Target, polyketide cyclase from Kocuria: MAESSIVEFEERLIIHAPANVVERMLVDAPALPQWRTCMRENVETSDPIMRPGTTVTFVTTQYGLHFDYIQIVSQYIPGQTLAYRTTKGLFFIDTTYEWVEDHGSTRLTCHYRLCVPKNKQFIKRLVERSFQNQSRDDNKNLKHLLETGAQRYRAASDLTPDEPRLESLT

Starting nanobody, numbered sequentially along the chain: QLQLVESGGGLVQAGGSMRLSCAASGSSGFLIQGWHRQAPGKQRELVAAILNKDTEYDDSVKGRFTISRDNTKNTVYLQMNSLKVEDTAVYYCARYAFFETDKIYWGQGTQVTVSS

Computed backbone of the complex, before any changes:
Amino acid sequence: MAESSIVEFEERLIIHAPANVVERMLVDAPALPQWRTCMRENVETSDPIMRPGTTVTFVTTQYGLHFDYIQIVSQYIPGQTLAYRTTKGLFFIDTTYEWVEDHGSTRLTCHYRLCVPKNKQFIKRLVERSFQNQSRDDNKNLKHLLETGAQRYRAASDLTPDEPRLESLT
Amino acid sequence: QLQLVESGGGLVQAGGSMRLSCAASGSSGFLIQGWHRQAPGKQRELVAAILNKDTEYDDSVKGRFTISRDNTKNTVYLQMNSLKVEDTAVYYCARYAFFETDKIYWGQGTQVTVSS
Repeated sequence: MAESSIVEFEERLIIHAPANVVERMLVDAPALPQWRTCMRENVETSDPIMRPGTTVTFVTTQYGLHFDYIQIVSQYIPGQTLAYRTTKGLFFIDTTYEWVEDHGSTRLTCHYRLCVPKNKQFIKRLVERSFQNQSRDDNKNLKHLLETGAQRYRAASDLTPDEPRLESLT
Repeated sequence: QLQLVESGGGLVQAGGSMRLSCAASGSSGFLIQGWHRQAPGKQRELVAAILNKDTEYDDSVKGRFTISRDNTKNTVYLQMNSLKVEDTAVYYCARYAFFETDKIYWGQGTQVTVSS
């Protein structure tokens, strides 16, 4: 076959929340629909604990058509890395999150890799732009949820005992 | 199976406008749709493409041509403004299969002729 084109890019963001809070949201499968725009409904996981081999199944709708996706956790290093790959769906995307805490905030790096059929250069650019826009929106939602939750948590800690953390956000 | 039918072509004066339509029947669900053109003696070239809400254009038509889509009618459009003689070509709509054999599904083509 003609060689496929590889679309790779990364996004970096600073989340004003501790790394353990960020990690908890990243590995919380029931919370994924709150920030992943493609996970509208029917999100199911094969295991409540995110570890290599855990699958996340979801449905997305595009153009009036229903697409089943299955993603599998390919790597999880607590405190450092979470990676997925898509095993069923229209797009086969490898995603890797890496994070490190920096003075109470978290530096999150999101790596994305997608193989697209070989065509003209601007088909590759179109796919790259479309996926970048979606991932930026998802990451913006993630940042907002985490920073809003951290603000609520700080305010609650000033006045009252702790509330449950990420579970209350789902 | 999938059938694509272009319409809207014809003769137009330079500086004029024209809208091409590409109606699909049969299968649906292709995410990337586009327009190509082939001028006499030249290779078929990609002119515009659309994926979800994102579009991309060849530099020669950027700012003059607009691709759009109506999913309820399973139809893709190419609005062509400020037409030039060099835009004269047969225009083909296309749909791209991502995960099957790299196949491109073509329409029959519609002639666009721009006169000076």

All structures and binding effects here are computed and would need experiments to confirm them.

Trial 1 makes Phe30Leu/Glu56Asp/Asp58Phe/Ile104Pro in the nanobody. The predicted effect is neutral, so the starting design remains the parent, the best design so far. In CDR2, Asp56 keeps the salt bridges that Glu56 makes with target Arg125 and Arg129, but no longer reaches target Phe122. The other three positions make little or no contact before or after.

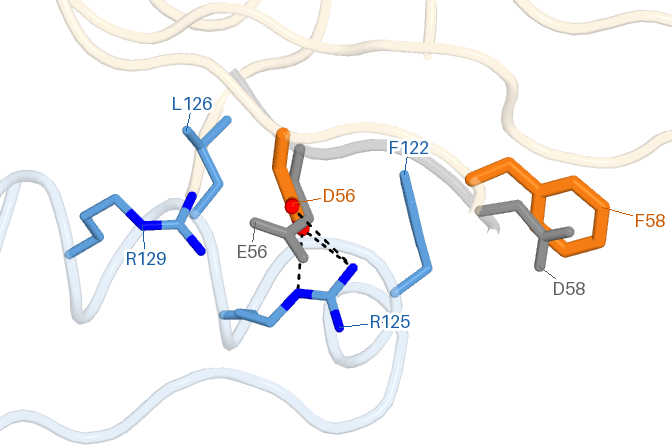
Glu56Asp and Asp58Phe, old side chains gray and new ones orange, with target Phe122, Arg125, Leu126 and Arg129 in blue. Here and below, any dashes link polar atoms that lie close in one sampled model; only those that persist from model to model count as bonds in the text.

Trial 2, Phe30Met, is also predicted to be neutral and is not kept. This CDR1 position goes from no stable contact to grazing target Phe67, probably too little to matter.

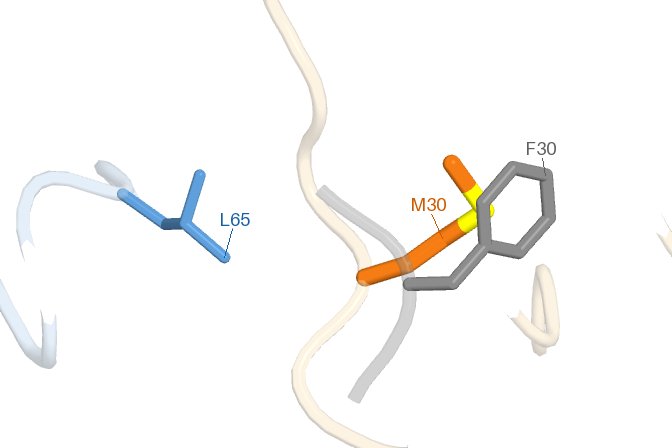
Phe30Met with target Leu65.

Trial 3 combines Phe30Trp/Ala49Val/Tyr57Asn/Asp58Ile, with a negative predicted effect, and the parent stays. In CDR2, Val49 sits more firmly than alanine against target Ile123 and Leu126. However, positions 57 and 58 lose their faint contacts with target Phe122, and binder Phe98 leaves target Val127. No single substitution can be blamed.

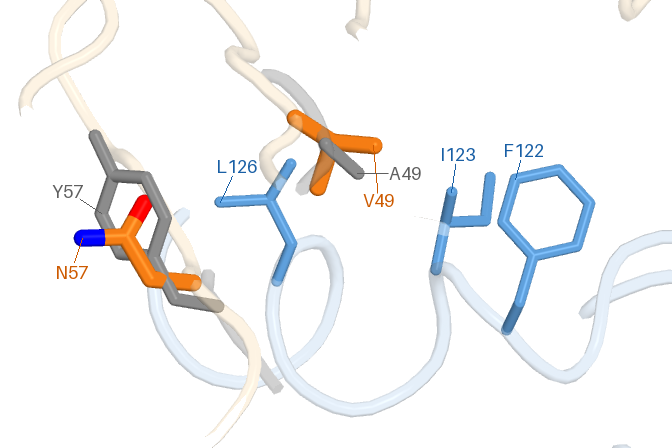
Ala49Val and Tyr57Asn with target Phe122, Ile123 and Leu126.

Trial 4 is Glu56Leu. The predicted effect is positive, and this becomes the parent. Leucine gives up the salt bridges to target Arg125 and Arg129 and the contact with Phe122, but stays against target Leu126. Binder His36 and Tyr96 gain contacts with target Phe122 and Lys120, respectively, while binder Leu31 leaves target Phe91. Exposed salt bridges often barely repay the cost of shedding water, so a nonpolar neighbour may suit Leu126 better.

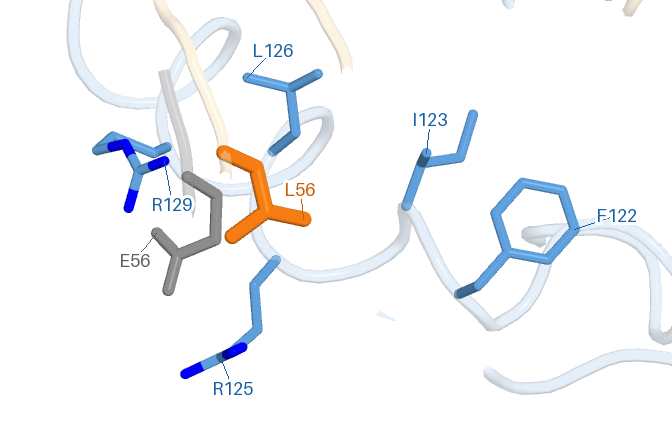
Glu56Leu with target Phe122, Arg125, Leu126 and Arg129.

Trial 5, Ser28Gly/Tyr96Gly/Thr101Leu/Lys103Ser, has a strongly negative predicted effect and is dropped. The variant cannot be placed reliably on the target. In the parent, Tyr96 of CDR3 lies against target Lys120, Phe122 and Ile123, while the other three residues only skim the surface. Losing that ring is the likeliest cause, though it is not isolated.

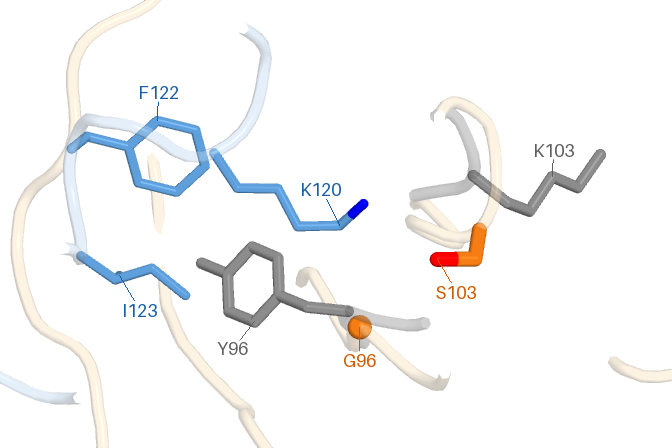
Tyr96Gly and Lys103Ser laid onto the parent's pose, with target Lys120, Phe122 and Ile123.

Trial 6 tests Ser28Val, and the prediction hardly moves, so the parent stands. Serine brushes target Leu65 and valine has no lasting contact, suggesting a peripheral part of CDR1.

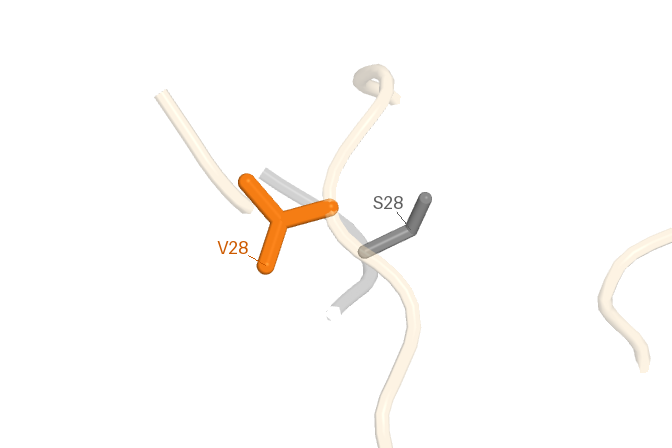
Ser28Val, with no target residue near enough to draw.

Trial 7 pairs Phe98Ile/Asp102Tyr in CDR3. The predicted effect is neutral and neither is kept. Phe98 fills a broad, mostly nonpolar target patch that includes Leu90, Phe91, Pro117 and Ile123, and isoleucine loses most of this contact. Tyr102 trades a hydrogen bond with target Asn119 for one to the Lys118 backbone, and rests against both residues. Gains and losses may be cancelling.

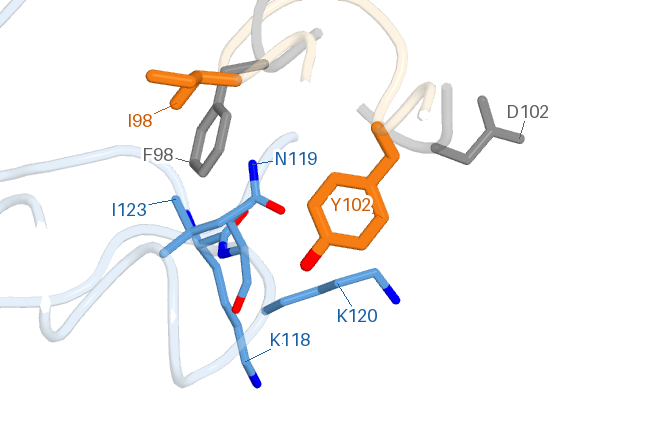
Phe98Ile and Asp102Tyr, the parent laid onto the new pose, with target Lys118, Asn119, Lys120 and Ile123.

For trial 8, Ile32Leu/Leu56Asn/Tyr96Thr/Asp102Ile, the predicted effect is strongly negative, and the parent is retained. No dependable binding geometry emerges. All four original residues engage the target: Ile32 and Tyr96 meet at target Ile123, Leu56 covers target Leu126, and Asp102 hydrogen-bonds to target Asn119. Disturbing any of them could contribute.

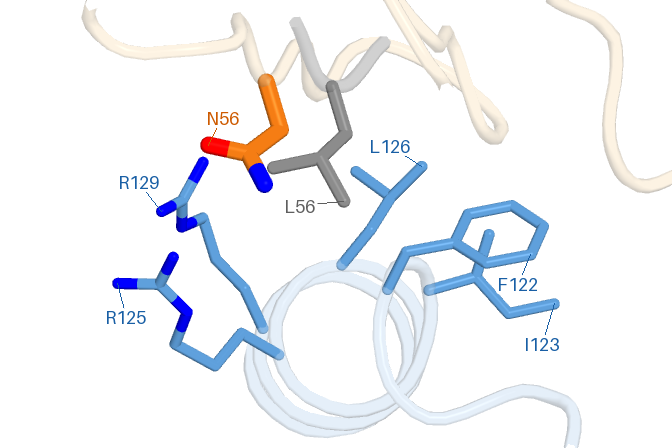
Leu56Asn with target Phe122, Arg125, Leu126 and Arg129.

Trial 9 makes Leu31Pro/Phe99Gly, with a positive predicted effect, and both enter the parent. In CDR1, Pro31 keeps target Leu90, exchanges Gln62 and Phe67 for Tyr63 and Phe91, and hydrogen-bonds to Tyr63 through its backbone. In CDR3, Gly99 gives up the ring's contacts with target Lys88, Gly89 and Phe92 for a hydrogen bond between its backbone and that of target Leu90. Proline may steady one loop while glycine lets the other approach, but their shares are unresolved.

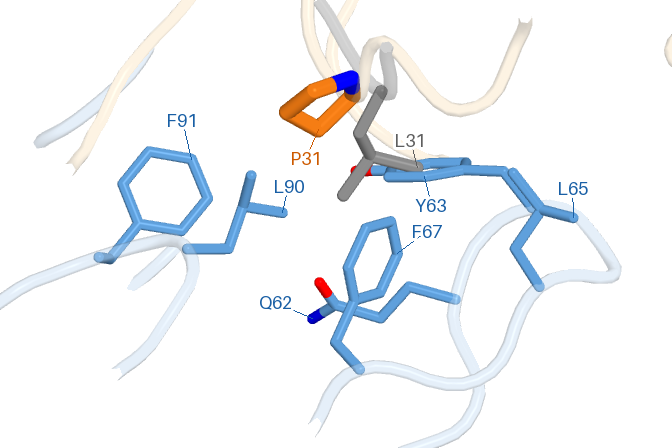
Leu31Pro with target Gln62, Tyr63, Phe67, Leu90 and Phe91.

Trial 10, Ser28Lys/Tyr96Glu, is strongly negative in the prediction and is discarded. Position 28 still just grazes target Leu65. Glu96 keeps only faint contact with target Lys120, Phe122 and Ile123, and binder Asp102 loses target Pro117 and Asn119. A carboxylate seems a poor replacement for a ring on this largely nonpolar surface, even beside a lysine.

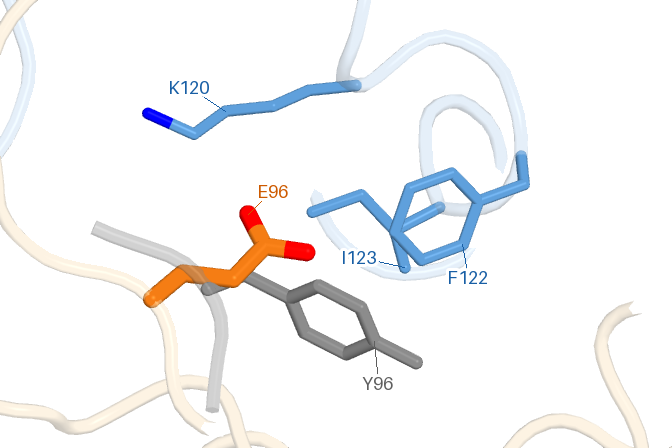
Tyr96Glu with target Lys120, Phe122 and Ile123.

Trial 11 introduces Ala49Val/Ile50Val/Asn52Met/Asp102Glu. The predicted effect is negative, leaving the parent unchanged. In CDR2, Val49 again settles against target Ile123 and Leu126, and Met52 adds target Phe131 and Gln134. Positions 50 and 102 keep their partners. Binder Tyr96 and Ile104, however, lose target Ile123 and Phe122, respectively, which may outweigh the gains.

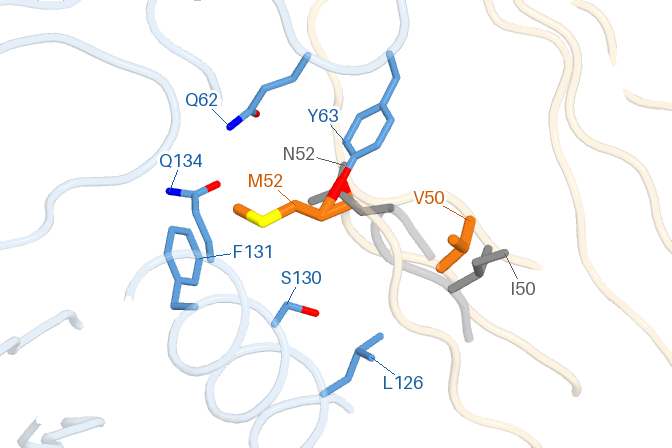
Asn52Met and Ile50Val with target Tyr63, Leu126, Phe131 and Gln134.

In trial 12, Gln33Trp has a neutral predicted effect and is not carried forward. Neither side chain holds a contact from this CDR1 position, and binder Pro31 loses its packing against target Tyr63 at no evident cost.

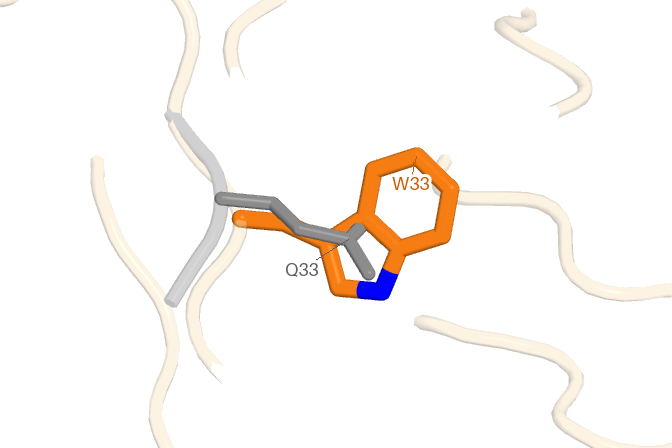
Gln33Trp, with no target residue near enough to draw.

Trial 13 is Ser28Asp/Gly29Asp/Gly99Asp/Ile104Val. Its predicted effect is negative, so the parent stays. The CDR1 aspartates remain marginal to the interface. Asp99 loses the backbone bond to target Leu90, and the shorter Val104 loses isoleucine's contacts with target Lys120 and Phe122. A new salt bridge from binder Asp102 to target Lys120 apparently does not compensate.

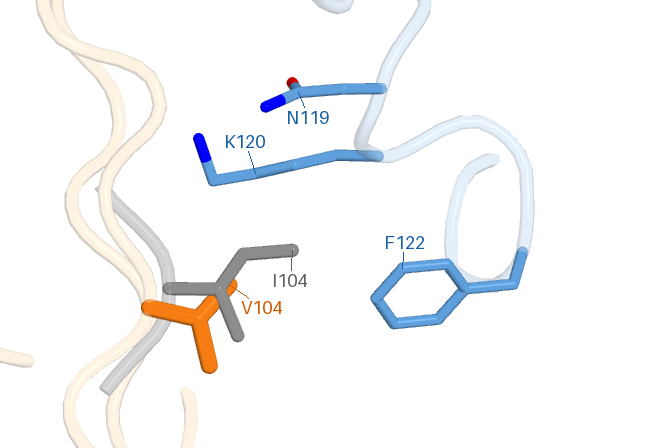
Ile104Val with target Asn119, Lys120 and Phe122.

Trial 14, Ile32Trp/Ile104Leu, gives a strongly negative predicted effect and is set aside. The modelled complex is too uncertain to interpret. In the parent, Ile32 fits against target Phe91 and Ile123, where tryptophan may be too bulky. Reshaping position 104 beside target Lys120 and Phe122 could also matter.

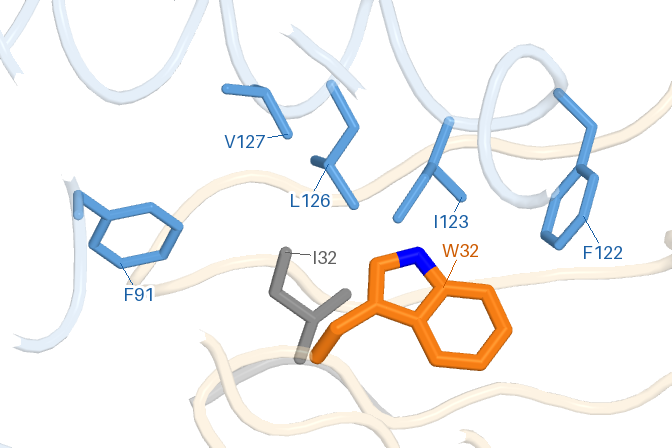
Ile32Trp laid onto the parent's pose, with target Phe91, Phe122, Ile123, Leu126 and Val127.

With Phe98Thr/Gly99Trp in trial 15, the predicted effect is negative, and the parent holds. Thr98 touches only target Leu90, abandoning Phe91, Pro117, Lys120 and Ile123. Trp99 keeps the backbone bond to target Leu90 and takes over much of that patch, though not Ile123. Binder Ala97 and Asp102 lose hydrogen bonds to target Lys120 as Thr101 gains one. Moving the ring along the loop seems an incomplete replacement.

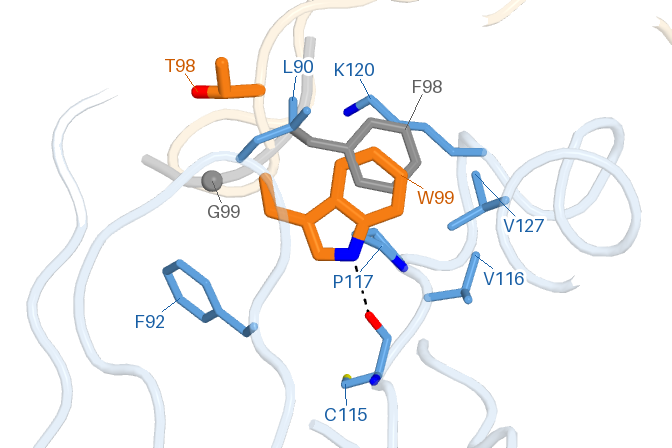
Gly99Trp and Phe98Thr with target Leu90, Phe92, Pro117, Lys120 and Val127.

Trial 16 combines Ile32Val/Ala97Gly/Glu100Asp/Lys103Arg. The predicted effect is positive, and all four are kept. Whereas Glu100 has no stable partner, Asp100 forms a salt bridge with target Lys88 and hydrogen bonds to the target Gly89 backbone. Val32 keeps target Ile123 but loses Phe91, which binder Leu51 now reaches. Positions 97 and 103 meet target Lys120 as before. Asp100 is the most visible gain, perhaps helped by the flexibility of Gly97, but it is not tested alone.

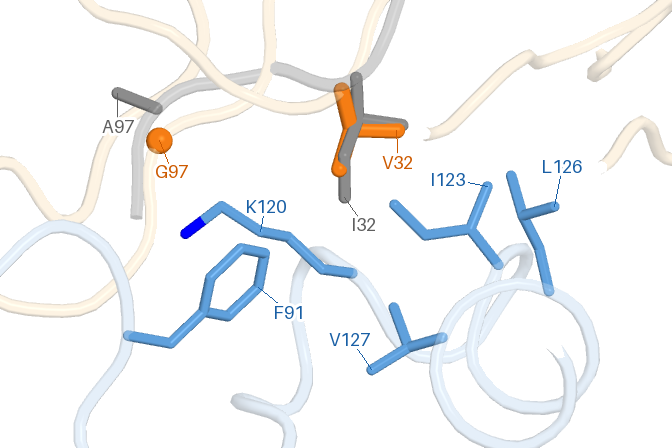
Ile32Val and Ala97Gly with target Phe91, Lys120 and Ile123.

The best design overall comes from trial 16 and carries Leu31Pro/Ile32Val/Glu56Leu/Ala97Gly/Phe99Gly/Glu100Asp/Lys103Arg. Against the start, the predicted effect is strongly positive, and the interface is modelled with confidence.

Final sequence: QLQLVESGGGLVQAGGSMRLSCAASGSSGFPVQGWHRQAPGKQRELVAAILNKDTLYDDSVKGRFTISRDNTKNTVYLQMNSLKVEDTAVYYCARYGFGDTDRIYWGQGTQVTVSS

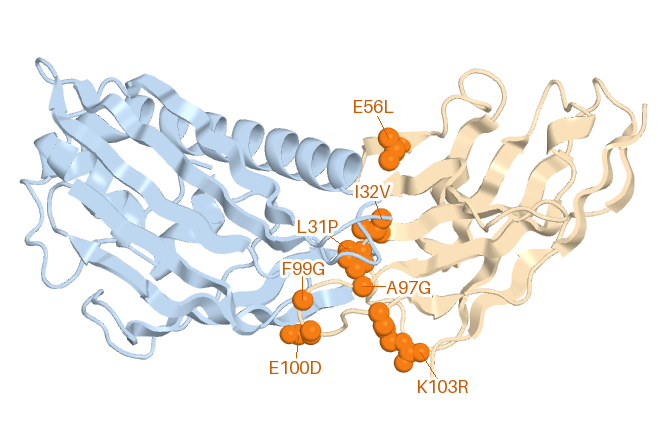
The final complex, target pale blue and binder pale orange, with side chains that differ from the start as orange spheres.

The predictions favor a binder that covers the nonpolar helical face of target Phe122, Ile123, Leu126 and Val127, together with nearby Phe91. Aromatic rings at binder positions 96 and 98 do this alongside aliphatic side chains at 32, 46, 51 and 56. Leucine over glutamate at 56 is the only gain traced to a single substitution. The other preferences are inferred from combinations: proline at 31 beside target Tyr63, isoleucine at 104 against target Lys120, and glycines at 97 and 99 with an aspartate at 100 reaching target Lys88 and Gly89. Binder Asn52, Asp54 and Asp102 add polar links to target Ser130, Asn133 and Lys120, respectively.

The predictions argue most against replacing binder Tyr96, since every variant lacking it fares far worse, although each has other substitutions. With the same caveat, they disfavor tryptophan at 32, valine at 49, threonine at 98 and aspartate at 99. Single substitutions at binder positions 28, 30 and 33 change little, and added contacts appear to be of little use when they displace CDR3 from the nonpolar patch.